Side-chain substitutions in a nanobody against an inorganic diphosphatase

The target was an inorganic diphosphatase from Bacillota: MTSKQSIQKTQLSKTKKHTLKVTIDRPIGYTDKFGNVYPLNYGFVEGVIGGDGEEQDVYVLSRKISEPIDTFQGDLIAVITRNDDVEDKWVVAAPNENFTIEEIREKVHFIEQYFDSEIKLI

The starting binder was this nanobody, numbered sequentially rather than by an antibody scheme: ELQLVESGGGLVQAGGSLTVSCAASGFTFSLALMGWSRQAPGKERELVAYINYDGTTDYEDTVKGRFTISRDNAKNTLYLQMNSLKPEDTAMYYCARIIPPDDGKEYWGQGTQVTVSG

A model of the two together, with the target as the first chain:
């Protein structure tokens, strides 16, 4: 794959309302070695390769789910582009739930605070 | 493009002091988690100190109290002040941009050699 980021953007434009299955590998409460505590479920979409050659990372947002989970199915609602990294991050929300850019920014700040990033709604 | 250029290494006698510097570009330095790693001959690279964007620091136990990490966001420069140097501090010192979470990537420069004699 000579341009993983380019392929990913093309796929997004063609599948804006596609339901995604997310595998959670850092659930709510996960604490990394630098002391960041995850306030949301975070995982990846199997079979979609991100800009770093690994599977596509996803933040999960839901107004109803506040507990750690293993998997999630939902709709892609935003892409976070990091101006100082090769990776984009996806935001997947529960069906029929909507979030503003500011709400998304607040929810993902715990990690995105380390990056110069922009949020683009789908 | 991300660039990290270390400087200030050299030969110093045991008990002496040395400051190494790192000029950074190609990313938003003021938001980054930055660190210094070192690799001695025949050993694996080890993180020596890091400094978060809010100025919070932490140190590997064997350098705590002797080394001070600092940053100058206006100059995009990271520093490591090394005091009371010991021969076991002899290593190549690397400036690093550290990406949390745990399995994130580290980006580092070419390094600067510090050699402590005696």
């Amino acid at each position: 794959m000579t341009s993983k980021q380019s392929i990913q953007k093309t796929q997004l434009s063609k599948t804006k309302k596609h339901t995604l299955k997310v595998t959670i590998d850092r659930p709510i409460g996960y604490t990394d070695k630098f002391g960041n505590v995850y306030p949301l479920n975070y995982g990846f979409v199997e079979g979609v390769i991100g800009g770093d050659g690994e599977e596509q990372d996803v933040y999960v947002l839901s107004r109803k789910i506040s507990e750690p989970i293993d998997t999630f199915q939902g709709d892609l609602i935003a892409v976070i582009t990091r101006n100082d990294d090769v990776e984009d991050k996806w935001v997947v929300a529960a069906p029929n739930e909507n979030f503003t850019i500011e709400e998304i920014r607040e929810k993902v700040h715990f990690i995105e605070q380390y990056f110069d990033s922009e949020i683009k709604l789908i | 493009e991300l660039q990290l250029v270390e400087s200030g290494g050299g030969l110093v006698q045991a008990g002496g002091s040395l400051t190494v510097s790192c000029a950074a570009s190609g990313f938003t330095f003021s938001l980054a988690l930055m660190g210094w790693s070192r690799q001695a001959p025949g050993k694996e690279r080890e993180l020596v100190a890091y400094i978060n964007y809010d100025g919070t620091t932490d140190y590997e136990d064997t350098v705590k109290g002797r080394f001070t990490i600092s940053r100058d966001n206006a100059k995009n420069t990271l520093y490591l002040q090394m005091n009371s140097l010991k021969p076991e501090d002899t290593a190549m010192y690397y400036c690093a941009r550290i990406i949390p979470p745990d399995d994130g990537k580290e980006y580092w420069g070419q390094g600067t050699q510090v050699t402590v004699s005696g």

All structures and effects on binding described here came from computational prediction, and none was measured in the laboratory.

The first step was F27K, in the binder's CDR1 loop, where Phe27 only grazed target Asp84. In predicted binding, the variant underperformed the starting design, which remained the current lead. It could not be placed reliably on the target, so its contacts offered no explanation, although lysine beside an aspartate might have looked attractive.

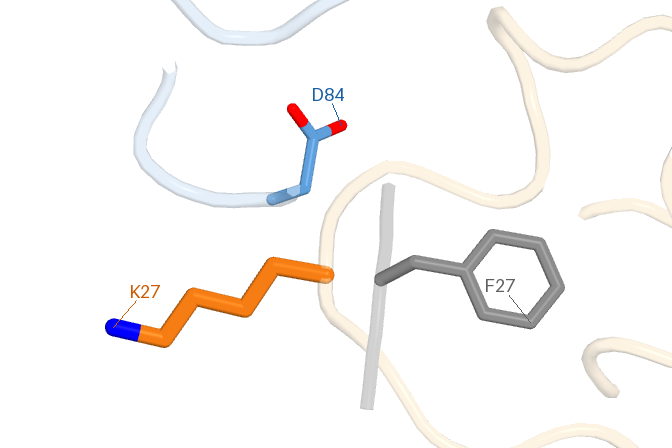
F27K is overlaid on the earlier pose near target Asp84, with the old side chain gray, the new one orange and the target's residues blue. In every panel, a dashed line is a polar contact in that particular model; the text follows the consensus of the predictions, so the two can differ.

Step 2 was P101D, in CDR3, where Pro101 rested against target Ile111. The substitution greatly improved predicted affinity and was carried forward. Asp101 kept the Ile111 contact, formed salt bridges with target Arg82 and Lys89, and hydrogen-bonded to target Tyr42. Hydrogen bonds also appeared between binder Asn52 and target Tyr114, and between the backbone of binder Pro100 and target Arg26. The carboxylate probably satisfied a basic site that proline could not, outweighing any repulsion from nearby target Glu112.

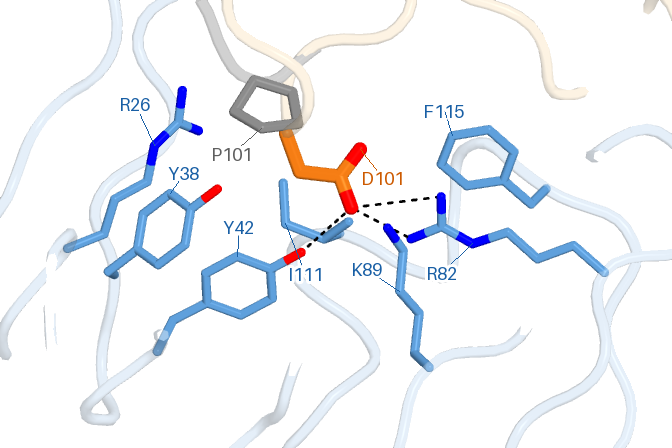
P101D is shown among target Arg26, Tyr42, Arg82, Lys89 and Ile111.

Step 3, G104L, replaced a CDR3 glycine that brushed target Lys33 and Phe34. Against the current lead, the variant roughly tied on computed affinity and was not kept. Leu104 only just reached target Glu54, so the added hydrophobic bulk apparently found little to bury itself against.

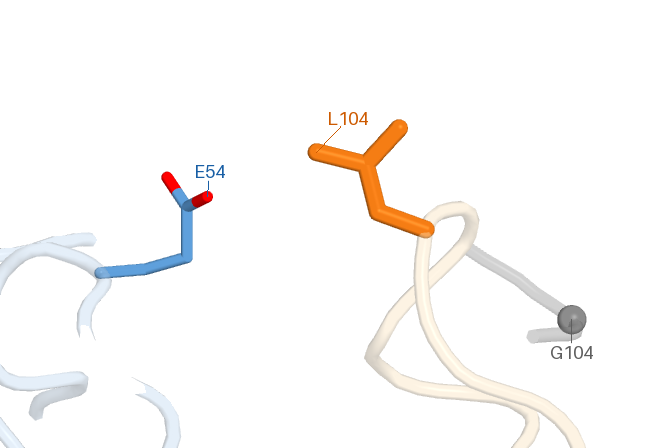
G104L is shown near target Glu54, with the earlier binder overlaid on the new pose.

Step 4, D101W, exchanged the aspartate that engaged target Tyr42, Arg82 and Lys89 for tryptophan. This was predicted to be highly detrimental to binding, and Asp101 stayed. No dependable pose emerged. A bulky neutral ring cannot form salt bridges, and it may also have been too large for the site.

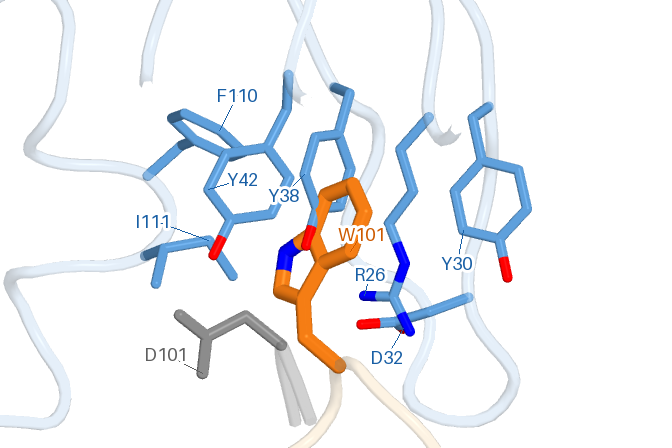
D101W is overlaid on the earlier pose, among target Arg26, Tyr38, Tyr42 and Ile111.

Step 5 was Y50L, in CDR2, where Tyr50 lay against target Phe34. Modelled binding afterwards was much weaker, so the tyrosine was retained. Leu50 still touched Phe34; elsewhere, binder Pro100 gained contact with target Ile111 and binder Phe27 lost contact with target Asp84. A broad aromatic ring may have covered Phe34 better than leucine could.

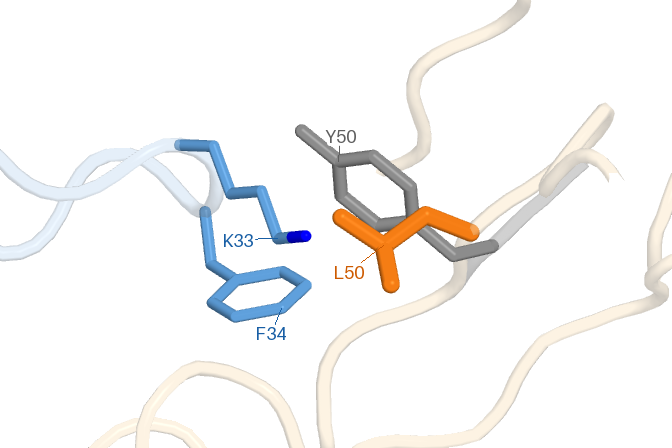
Y50L is shown beside target Lys33 and Phe34.

Step 6, P100Y, altered a CDR3 proline that nestled against target Phe34 and Tyr114 while its backbone hydrogen-bonded to target Arg26. The variant's predicted binding fell far below that of the current lead, and it was dropped. Its placement was uncertain. Proline's compact ring probably both fitted between the aromatics and held the loop in shape.

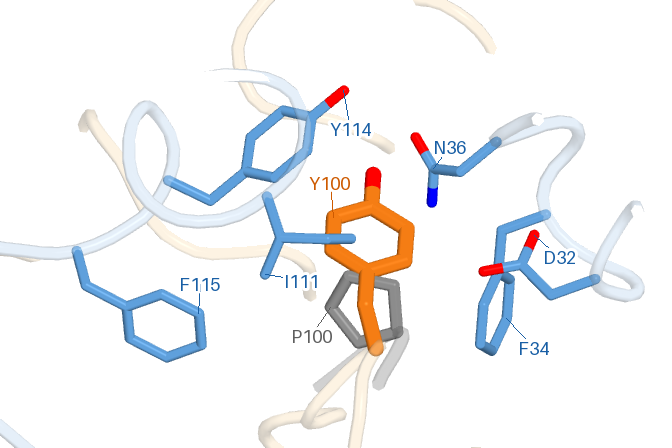
P100Y is shown with target Phe34, Ile111, Tyr114 and Phe115.

Step 7 was L33F, at a CDR1 leucine that also touched target Phe34 and Tyr114. It sharply weakened predicted affinity and was discarded. Phe33 met the same partners, so the contacts alone did not explain the loss. The larger, stiffer side chain may have fitted the space less well.

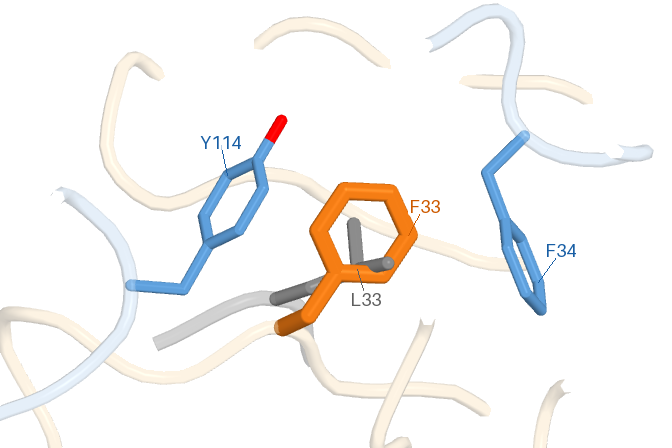
L33F is shown with target Phe34 and Tyr114.

Step 8, F27H, returned to binder Phe27, which in the current lead leaned on target Asp84. The variant lost on computed affinity, and phenylalanine stayed. His27 made no consistent contact with the target, although binder Tyr107 gained a hydrogen bond to target Asp85. Together with F27K, this suggested that the position preferred a hydrophobic ring to a polar or charged group.

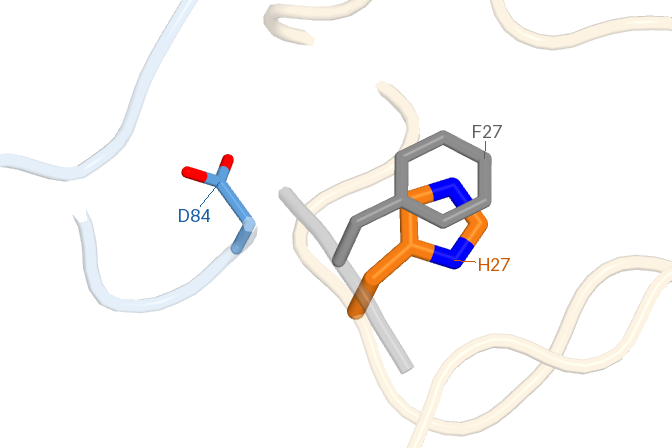
F27H is shown near target Asp84.

Step 9, L33Y, put tyrosine in place of the leucine lying against target Phe34 and Tyr114. It was predicted to harm binding severely and was not adopted. The model settled on no trustworthy arrangement. As with phenylalanine, crowding was a plausible cause, and the added hydroxyl brought no rescue.

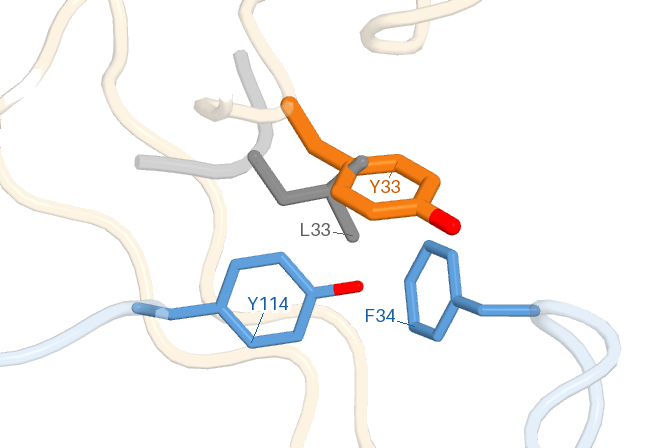
L33Y is shown beside target Phe34 and Tyr114.

Step 10 was T28V, at a CDR1 threonine in marginal contact with target Asp84 and Asp116. Expected binding was much weaker, leaving the current lead unchanged. Val28 pressed against Asp116, binder Arg97 gained packing with Asp84, and binder Tyr107 hydrogen-bonded to target Asp85. These gains did not account for the result. One possibility was that swapping a hydroxyl for a methyl was costly next to carboxylates, which favor polar surroundings.

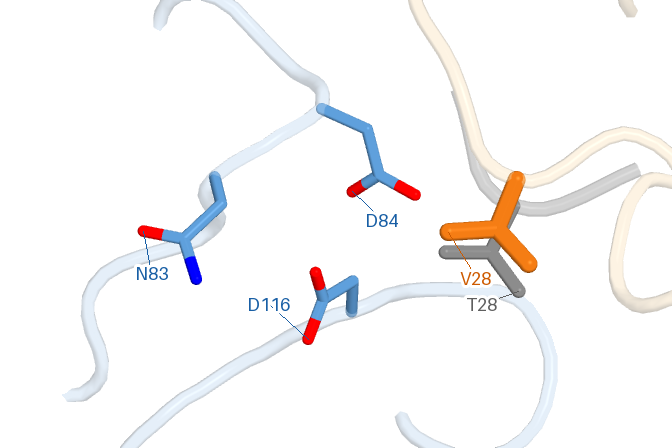
T28V is shown with target Asn83, Asp84 and Asp116.

Step 11, L31I, changed a CDR1 leucine that contacted target Tyr114, Phe115 and Asp116. The variant outperformed the current lead in predicted binding and replaced it, now carrying L31I/P101D. Ile31 stayed on the two aromatics but no longer touched Asp116. Binder Tyr107 gained a hydrogen bond to target Asp85, while binder Asp102 came near the like-charged target Asp57. Branching closer to the backbone may have preserved the useful packing while drawing a nonpolar group away from Asp116, a reading consistent with T28V.

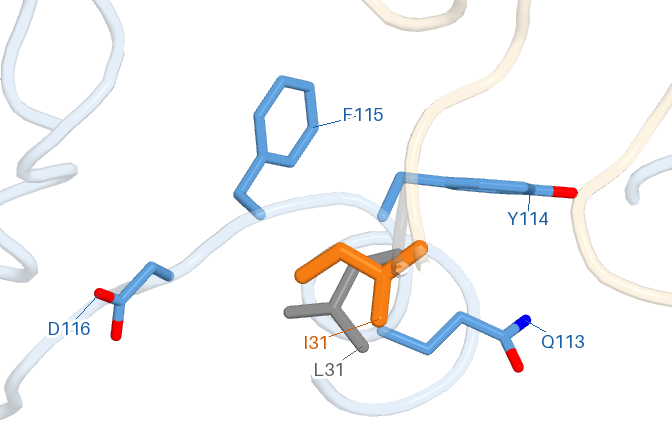
L31I is shown with target Gln113, Tyr114, Phe115 and Asp116.

Step 12, L33W, again replaced the leucine adjoining target Phe34 and Tyr114. It greatly weakened computed affinity, and Leu33 remained. The variant had no reliable pose. All three aromatic replacements had fared badly, which pointed to a limit on size or shape despite the aromatic neighbors.

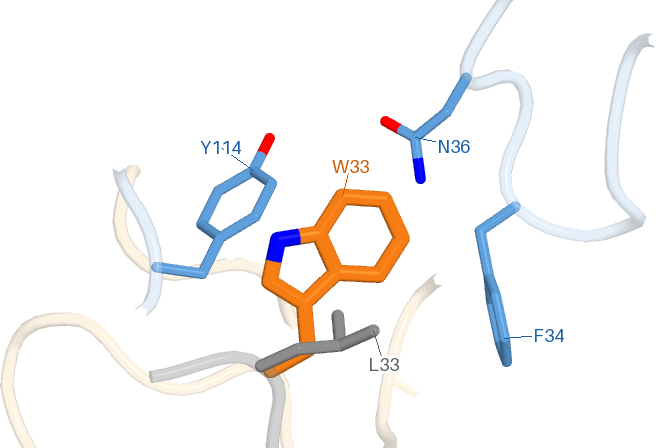
L33W is shown with target Phe34, Asn36 and Tyr114.

Step 13 was D103Q, in CDR3, where Asp103 formed a salt bridge with target Arg26. The variant about tied with the current lead on predicted affinity and was set aside. Gln103 merely skimmed target Arg26 and Lys33. The bridge seemed to contribute little, perhaps because water competed for both charges.

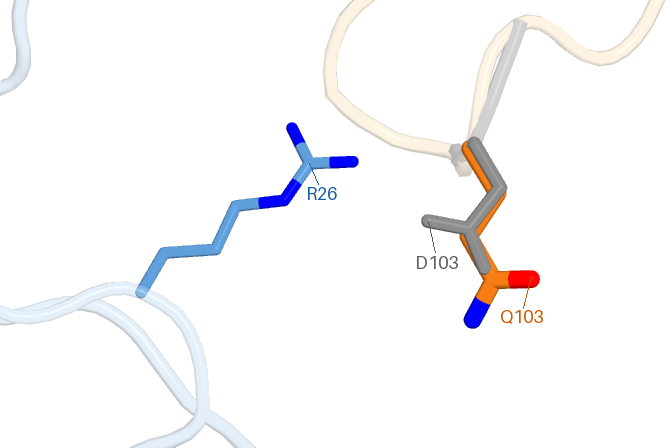
D103Q is shown beside target Arg26.

Step 14, R97M, replaced a CDR3 arginine that formed a salt bridge with target Asp84, hydrogen-bonded to the backbone of target Tyr114 and lay along target Phe115. It was predicted to be very detrimental, so Arg97 was kept. The complex could not be modelled with confidence. Methionine offers a long nonpolar chain but no guanidinium group, so the lost charge and hydrogen bonding were the likely cause.

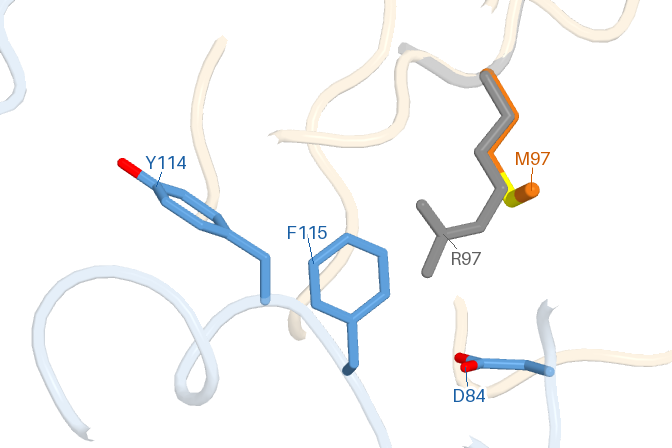
R97M is overlaid on the earlier pose, with target Asp84, Tyr114 and Phe115.

Step 15 was Y53N, in CDR2, where Tyr53 hydrogen-bonded to target Gln113 and rested on both that residue and target Tyr114. Predicted binding was stronger, and L31I/Y53N/P101D became the current lead. Asn53 preserved the hydrogen bond and the Tyr114 contact, giving up only the packing against Gln113. A small amide may have done the useful work without the cost of accommodating a ring beside the target's helix.

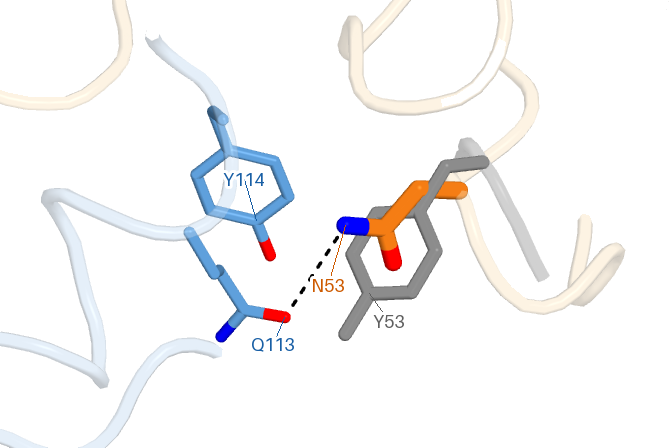
Y53N is shown with target Gln113 and Tyr114.

Step 16 repeated Y50L on this newer background, where Tyr50 still sat against target Phe34. The variant underperformed the current lead in modelled binding, by a smaller margin than before, and was dropped. Leu50 again touched Phe34, and binder Arg97 gained packing with target Asp84 and a hydrogen bond to its backbone. Losses on two backgrounds strengthened the inference that tyrosine suited Phe34 better.

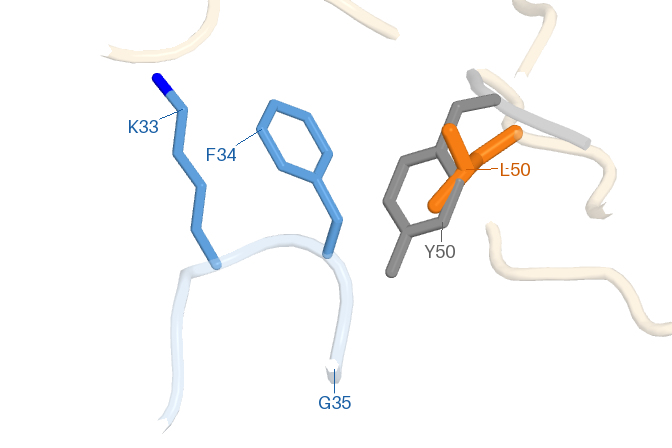
Y50L is shown with target Lys33, Phe34 and Gly35.

Step 17, Y107F, removed the hydroxyl from a CDR3 tyrosine that hydrogen-bonded to target Asp85. It left predicted affinity essentially as it was and was not carried forward. Phe107 had no lasting contact with the target. The hydrogen bond therefore appeared dispensable, which also made it an unlikely explanation for the gain from L31I.

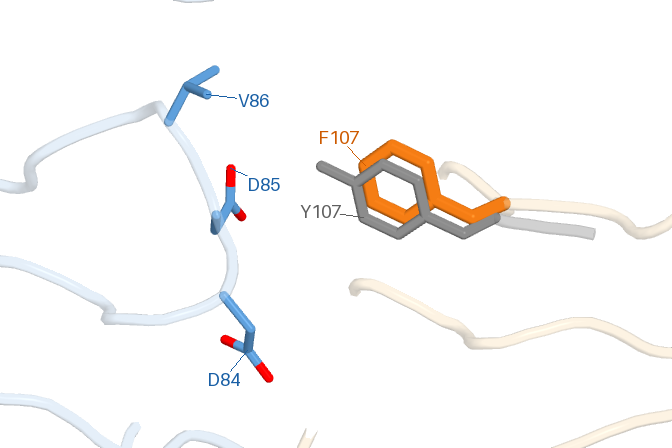
Y107F is shown near target Asp84, Asp85 and Val86.

Step 18 was I98L, at a CDR3 isoleucine touching target Phe34. Against the current lead, the variant came out about even on computed affinity, and Ile98 stayed. Leu98 kept the Phe34 contact, while binder framework residue Leu47 lost its own. Binder Arg97 gained packing with target Asp84 and a hydrogen bond to its backbone. Either isomer seemed able to supply the hydrophobic surface here.

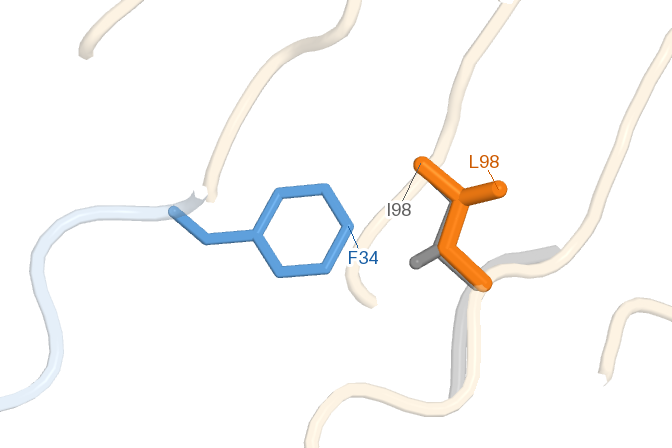
I98L is shown beside target Phe34.

The best design overall was L31I/Y53N/P101D, which had a confidently modelled interface and was predicted to bind far better than the start: ELQLVESGGGLVQAGGSLTVSCAASGFTFSIALMGWSRQAPGKERELVAYINNDGTTDYEDTVKGRFTISRDNAKNTLYLQMNSLKPEDTAMYYCARIIPDDDGKEYWGQGTQVTVSG

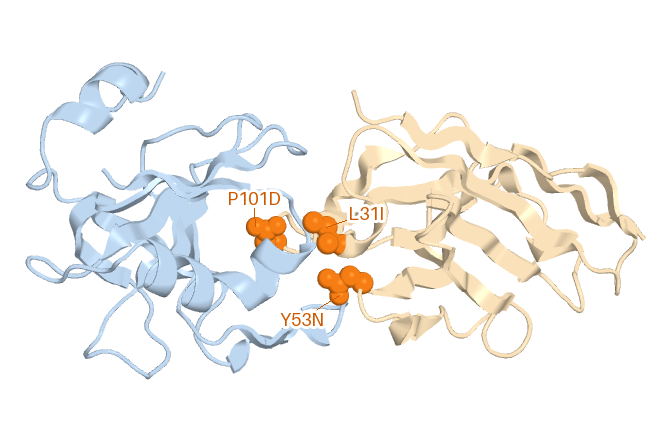
The whole final complex is shown with the target pale blue, the binder pale orange and the side chains of L31I/Y53N/P101D as orange spheres.

The predictions favored, above all, complementary charge at two binder positions: an aspartate at 101, facing target Arg82, Lys89 and Tyr42, and an arginine at 97, reaching target Asp84 and the Tyr114 backbone. Around these, they favored close-fitting side chains on the target's aromatic Phe34, Tyr114 and Phe115. In the binder that meant isoleucine at 31, leucine at 33, tyrosine at 50, proline at 100 and either isoleucine or leucine at 98. Asparagine was preferred to tyrosine at 53, beside target Gln113, and binder Phe27 and Thr28 were best left alone.

The changes to avoid in the binder, according to the predictions, were aromatic bulk at 33, 100 or 101, loss of the charge at 97 or 101, leucine at 50, polar or charged replacements at 27, and valine at 28. Positions 103, 104 and 107 tolerated the substitutions tried, even where a salt bridge or hydrogen bond was lost, so a visible contact was not by itself a sign that a residue carried the interface.